Client: The target is a putative acetyltransferase from Symbiobacterium, possibly just one domain of it.

Target sequence: MVEVRFWRLNDLPWLLHMAAVTDWEIMNPTDRAVARPEVVQANAHRNLLATLASPGGTAFVADDGGRPVGFLLIGIRPDDRTGEWQGYMADIYLLPEYRGKGIAKRLHEAGEWYLRQLGIRRITNWVHATNPLGQKASQARGFRVWGVMMEKLLTG

Starting minibinder: DDKEIMETAIEVLEELIEDIDDEDIKKVLKIILKALKIIFGDDDNDDEIEEAQEELDEHQALLLLKR

Co-folded model of the target and the binder:
Amino acid sequence: MVEVRFWRLNDLPWLLHMAAVTDWEIMNPTDRAVARPEVVQANAHRNLLATLASPGGTAFVADDGGRPVGFLLIGIRPDDRTGEWQGYMADIYLLPEYRGKGIAKRLHEAGEWYLRQLGIRRITNWVHATNPLGQKASQARGFRVWGVMMEKLLTG
Amino acid sequence: DDKEIMETAIEVLEELIEDIDDEDIKKVLKIILKALKIIFGDDDNDDEIEEAQEELDEHQALLLLKR
């Protein structure tokens, strides 16, 4: 039976590993073409640890009989223009064999419950344009696009 | 590889603790650093991990009460 719970310190080796795995899987092709594995790993660790340590930061873990099989990383940050504190769902990941079973929905629901307890009224996430499955999953959870980030490659 | 994960994470934690000015954030990072050293170290000290976990749990509970 899969349970959804707050992260614990004993989850750290798994979380650190999977944060890097997640970053590789969601990285857009432009960045992946120039990425250095050791830098990506260190940055994934930095993002995870800084988020977990920040005020209101946390993670939920999907746990199958003592084995972590997925996680949701949550941060809280002020809006750049208004200063309003908003939730940010930084990472969500499930091992492939655990996908399509409603577990991501349970992780998301736990995260929403948590953020509501903190008085947060808005949640954001980031989905790359090359990840249509991620966009569909976010829309199914009630997210909508409210802005886009665009790139232009400067070539000769 | 567990050794590479540990070494990278400890280096990152030490950098974060040095660079961050917020004492509440440093406190959590230090709890995490202590836990990682125990988890990957030669010492099997479940009491120290449980103590660190209790500190982390209290931090989470206090945050919820402050809302």

Where is the site?

Consultant: The binder's three helices face target helices spanning Leu9 to His17 and Glu38 to Ala53, plus nearby loops. Every structure and binding verdict here is computed, not measured. Swaps always refer to the binder, and each variant builds on the current lead, initially the starting design.

Client: Binder Val12 touches target Ala42, His45 and Arg46, and binder Leu16 meets Arg46 and Ala50. Might V12I/L16Q/I39Y/L63M be expected to bind more poorly?

Consultant: Yes, much poorer binding is expected. Binder Tyr39 hydrogen-bonds to target Asn10, but Ile12 loses His45, Gln16 only grazes Arg46, and Glu15 loses its salt bridge to Arg46. Helix 1 probably fits less snugly.

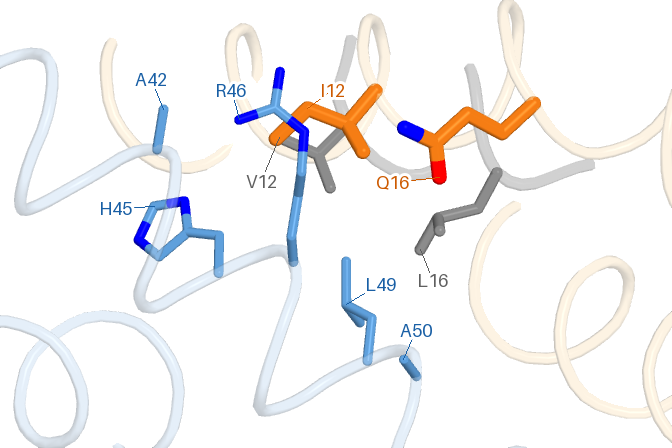
V12I and L16Q near target Ala42, His45 and Arg46, with old side chains gray, new ones orange and target residues blue. Here and below, any dashes link polar atoms that lie close in one sampled model; the discussion ignores those that don't recur across predictions.

Client: Binder Thr8 hydrogen-bonds to target Gln41, Leu29 touches Ala53, and Gln60 hydrogen-bonds to Thr58. Tighter or looser after T8M/E14N/L29Y/Q60M?

Consultant: Tighter, by prediction, making this the current lead. Those hydrogen bonds go, but binder Met8 reaches target Glu38 and Tyr29 covers Ala50 as well as Ala53. Broader packing plausibly helps, though no swap earns sole credit.

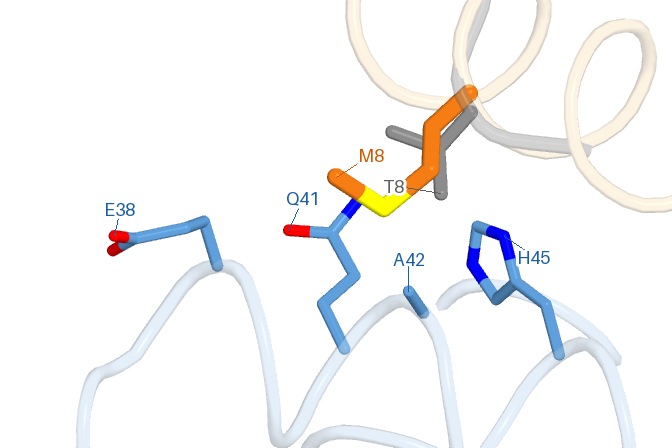
T8M beside target Glu38, Gln41, Ala42 and His45.

Client: Binder Glu15 pairs with target Arg46, and Ala35 touches Leu9. Does E15Y/A35P/M60R/L64W favour or disfavour binding?

Consultant: It strongly disfavours predicted binding, and no reliable pose emerges. Tyrosine cannot form that salt bridge, and proline may distort helix 2.

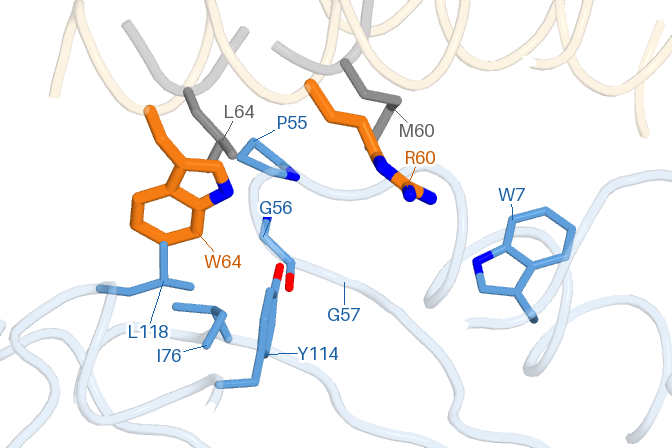
L64W and M60R near target Pro55, Gly56 and Leu118.

Client: Binder Ile5 touches target His17, and Ala9 touches target Leu16. What does I5Y/A9R/L16I/V28S do to binding?

Consultant: It weakens modelled binding. Binder Ser28 hydrogen-bonds to the backbone of target Ala53, but Tyr5 turns to Gln41, Ile16 disengages, and Met8 loses much of its packing. Arginine at binder position 9 may crowd helix 1 out of place.

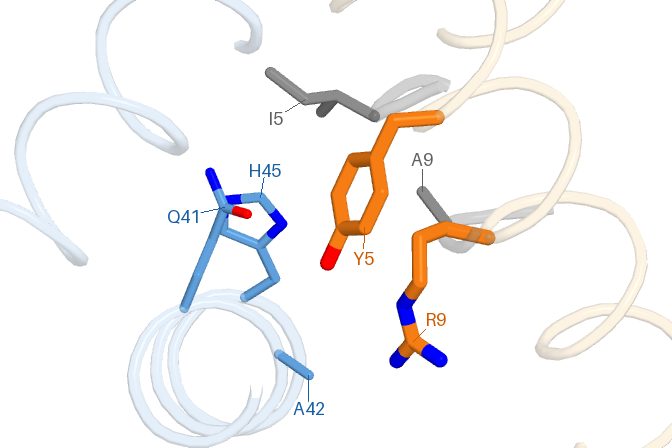
I5Y and A9R near target Gln41, Ala42 and His45, with the old binder laid onto the new pose.

Client: Binder Leu36 rests against target Leu12 and Leu16, and Ile39 against Pro13. Should we expect poorer binding from A9L/L36K/I39V/L64M?

Consultant: Yes, far poorer is predicted, with no trustworthy placement. Lysine would bring a charge onto those leucines, a likely penalty.

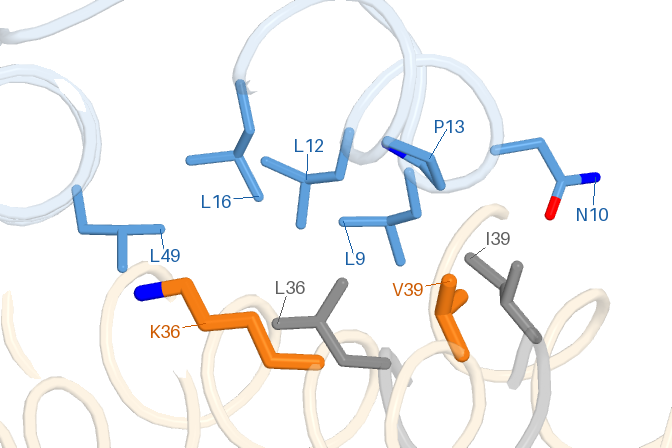
L36K and I39V near target Leu12, Pro13 and Leu16.

Client: Binder Tyr29 covers target Ala50 and Ala53, Ile32 grazes Leu12, and Glu15 holds Arg46. Tighter or looser after M6L/E15Q/Y29V/I32V?

Consultant: Much looser in the prediction, and the pose shifts. Binder Gln15 drops the salt bridge, while Val29 and Val32 only skim the target. Lost charge and shorter reach probably both matter.

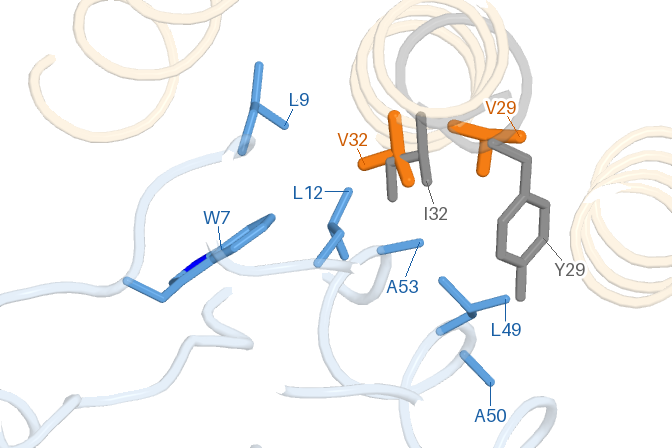
Y29V and I32V near target Leu12, Leu49, Ala50 and Ala53.

Client: Binder Ile5 meets target His17, and Gln53 hydrogen-bonds to the backbone of target Leu9. Comment on whether I5F/I32L/Q53A/R67V favours binding.

Consultant: It heavily disfavours computed binding, although binder Phe5 spreads to target Ala20, Gln41 and His45. Binder Ala53 cannot make the hydrogen bond, which may outweigh the added packing.

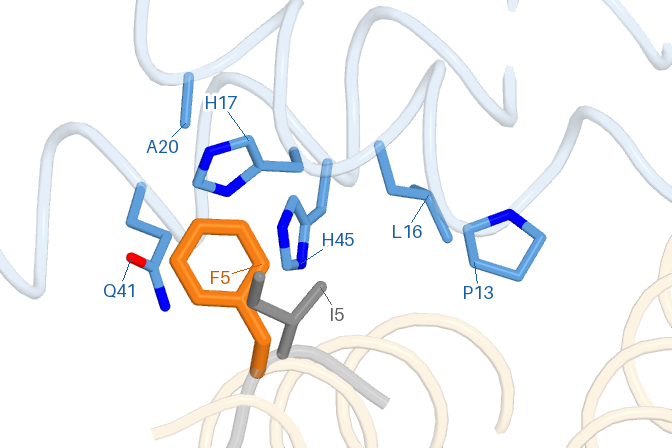
I5F among target Leu16, His17, Ala20, Gln41 and His45.

Client: Binder Val12 sits against target Ala42, His45 and Arg46, while Gln53 and Leu56 meet Leu9. What does V12I/V28S/Q53L/L56I do?

Consultant: It greatly weakens predicted binding, leaving the pose uncertain. Enlarging binder Val12 and removing Gln53's amide are both suspects.

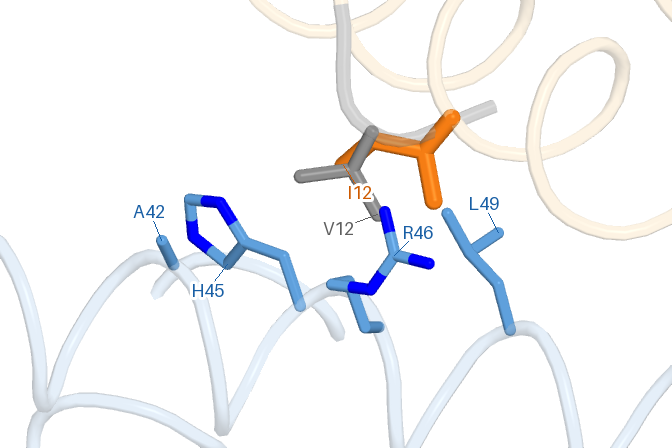
V12I beside target Ala42, His45 and Arg46.

Client: Binder Met8 lies along target Glu38 to His45, and Ala9 faces target Leu16. Might M6V/M8W/A9M/Q53V bind more poorly?

Consultant: Yes, much poorer binding is expected, without a dependable pose. Bulky neighbours could overfill this surface, and binder position 53 again lacks its amide.

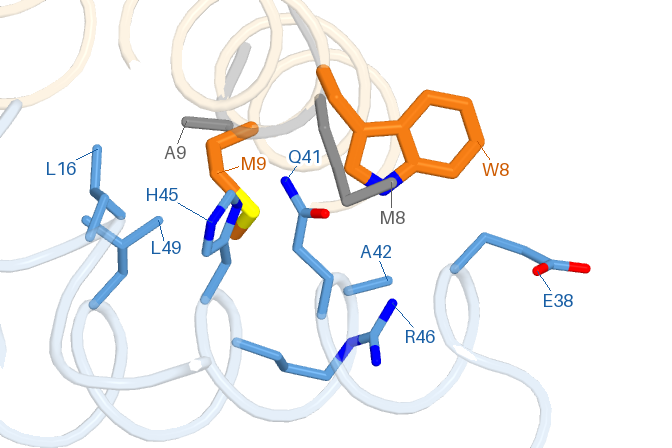
M8W and A9M near target Leu16, Gln41 and His45, with the variant laid onto the earlier design's pose.

Client: Binder Ile32 only brushes target Leu9, Leu12 and Leu49, and Leu63 brushes Ala53. Tighter or looser after I32M/A52L/H59T/L63I?

Consultant: Tighter, as modelled, so this becomes the current lead. Binder Met32 nestles against target Trp7, Leu12 and Leu52, and Ile63 meets Pro55. Flexible methionine may fill this hydrophobic patch better, though its contribution isn't isolated.

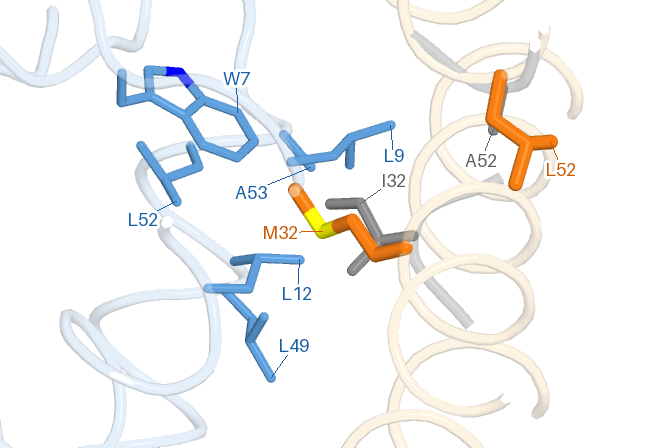
I32M and A52L near target Trp7, Leu9, Leu12 and Leu52.

Client: Binder Tyr29 covers target Ala50 and Ala53, and Leu56 touches Trp7 and Leu9. Does Y29W/L56E/M60V/L64R favour or disfavour binding?

Consultant: It sharply disfavours predicted binding. Binder Trp29 adds target Leu49 and Arg64 hydrogen-bonds to Tyr114, but Glu56 hardly engages, Val60 loses contact and helix 1 loosens. A carboxylate probably suits Trp7 and Leu9 badly.

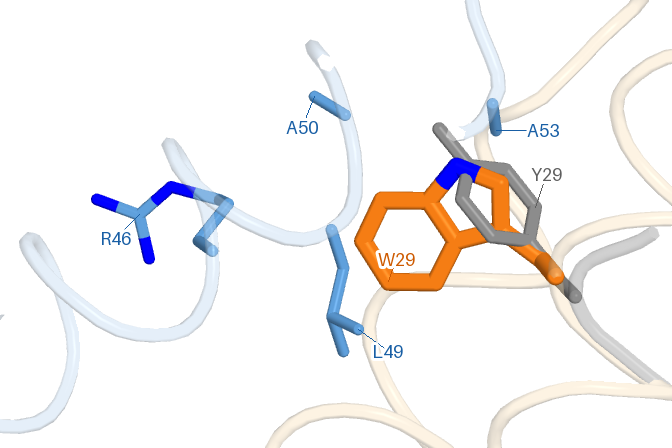
Y29W beside target Leu49, Ala50 and Ala53.

Client: Binder Ile5 touches target Leu16 and His17, Glu15 pairs with Arg46, and Leu56 meets Trp7 and Leu9. What does I5T/E15D/L56F/L64E do?

Consultant: Nothing notable; predicted binding holds steady, and the current lead stays. Binder Thr5 makes only light contact, but Asp15 keeps the salt bridge and Phe56 keeps its partners. Preserving charge and hydrophobicity there seems sufficient.

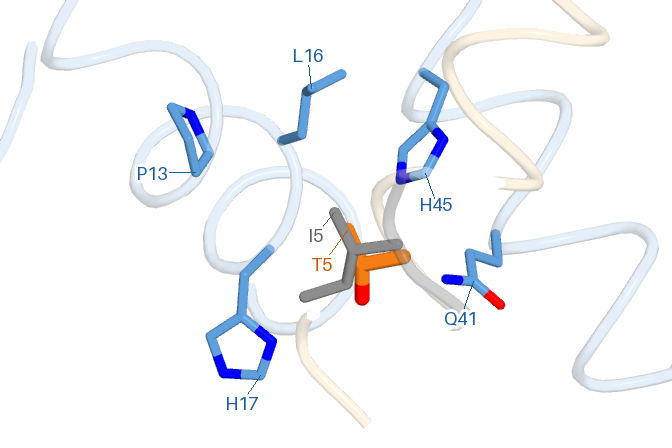
I5T near target Leu16, His17, Gln41 and His45.

Client: Binder Leu13 touches target Leu49, Ala35 touches Leu9, and Leu64 touches Leu118. Might L13M/A35I/L52M/L64V be expected to bind more poorly?

Consultant: Yes, far more poorly by prediction. Binder Met13 and Ile35 keep their partners, while Val64 only skims target Leu118. These modest contact changes don't explain so large a drop.

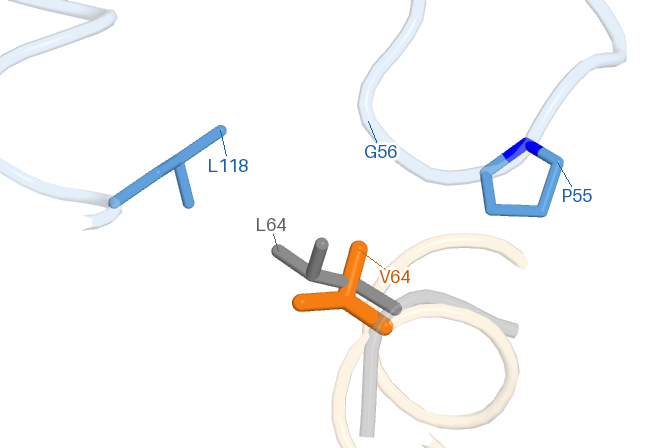
L64V near target Pro55, Gly56 and Leu118.

Client: Binder Ala9 faces target Leu16, Met32 meets Trp7, Leu12 and Leu52, and Ile39 meets Asn10 and Pro13. Tighter or looser after A9Y/M32I/I39H/I49N?

Consultant: Much looser is the prediction, with no credible pose. Earlier leads tolerate binder Ile32, so I suspect the other swaps more, particularly bulk at position 9.

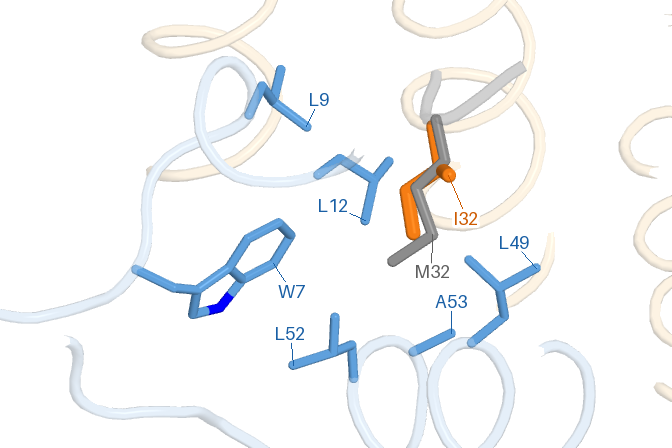
M32I near target Trp7, Leu12 and Leu52.

Client: Binder Val12 contacts target Ala42, His45 and Arg46, and Leu56 contacts Trp7 and Leu9. Comment on whether V12L/I49M/L56E/M60V favours binding.

Consultant: It strongly disfavours modelled binding. Binder Leu12 trades target Ala42 for Leu49, Met8 loses Glu38 and His45, and Glu56 loses Trp7. L56E/M60V also appears in an earlier poor variant, so V12L needn't be responsible.

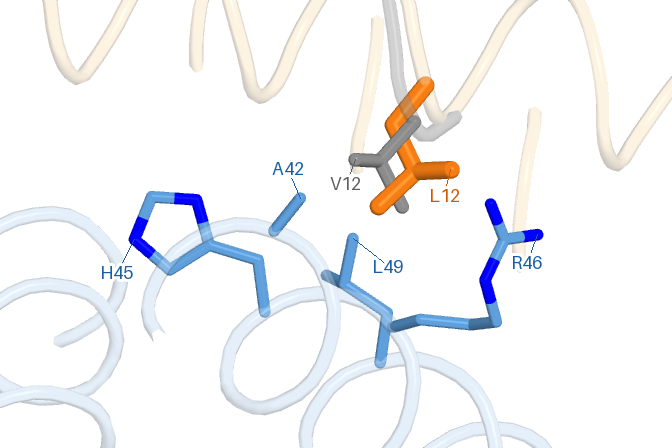
V12L among target Ala42, His45, Arg46 and Leu49.

Client: Binder Glu15 pairs with target Arg46, Met32 meets Trp7, Leu12 and Leu52, and Ala35 touches Leu9. What does E15R/M32H/A35D/L52Y do?

Consultant: It severely weakens predicted binding, and no convincing pose forms. Binder Arg15 would likely repel target Arg46, while His32 and Asp35 bring polarity to a greasy patch.

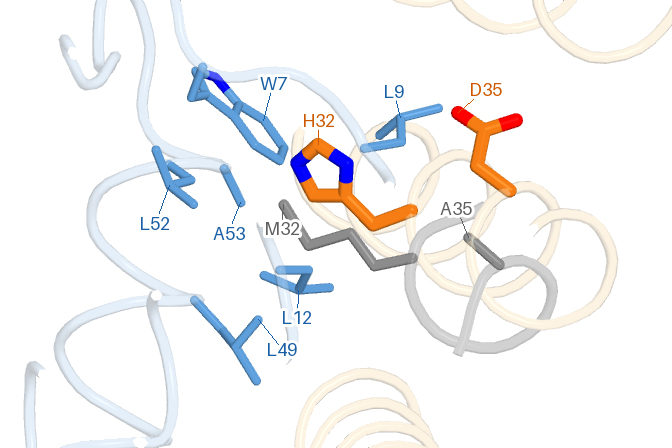
M32H and A35D near target Trp7, Leu9 and Leu12.

Client: Binder Leu16 touches target Leu49, Phe40 touches Pro13, and Leu56 touches Trp7 and Leu9. Should L16R/I25L/F40N/L56V bind more poorly?

Consultant: Yes, poorer binding is expected. Binder Arg16 and Asn40 make no lasting contact, and Val56 loses target Trp7. Reduced hydrophobic coverage is the likely cost.

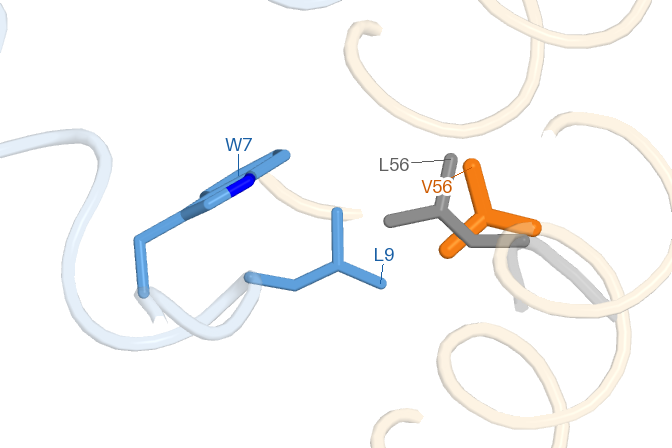
L56V beside target Trp7 and Leu9.

Client: Which design comes out best overall?

Consultant: The one combining T8M/E14N/L29Y/Q60M with I32M/A52L/H59T/L63I. It is predicted to bind better than the start, with a confidently modelled interface.

Final sequence: DDKEIMEMAIEVLNELIEDIDDEDIKKVYKIMLKALKIIFGDDDNDDEIEELQEELDETMALILLKR

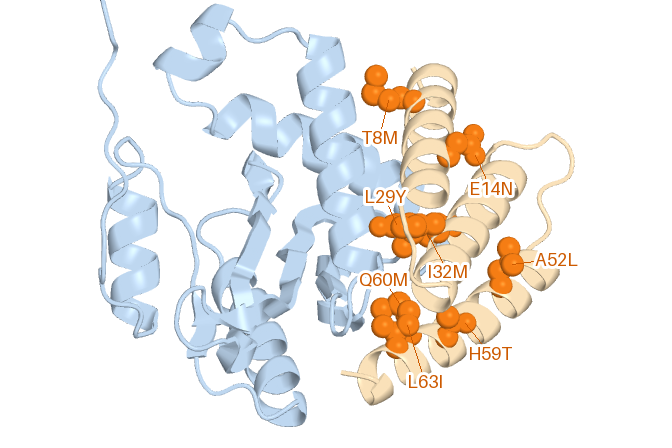
The final complex, with the target pale blue, the binder pale orange and side chains differing from the start as orange spheres.

Client: What does this target want from a binder?

Consultant: The predictions favour broad hydrophobic packing with well-placed polar anchors, though grouped swaps make each preference an inference. On helix 1, they favour binder Met8 and Val12 along the target helix around His45, a small residue at 9, leucine at 16, and an acid at 15 for target Arg46.

On helix 2, they favour binder Tyr29 over target Ala50 and Ala53, Met32 against Trp7, Leu12 and Leu52, a small residue at 35, and hydrophobic residues at 36, 39 and 40 around target Pro13. On helix 3, they favour Gln53 for its hydrogen bond to the backbone of target Leu9, and leucine or phenylalanine at 56.

Avoid enlarging binder positions 9 and 12, removing the acid at 15 or the amide at 53, and putting charges at 35, 36 or 56, against the target's hydrophobic patch.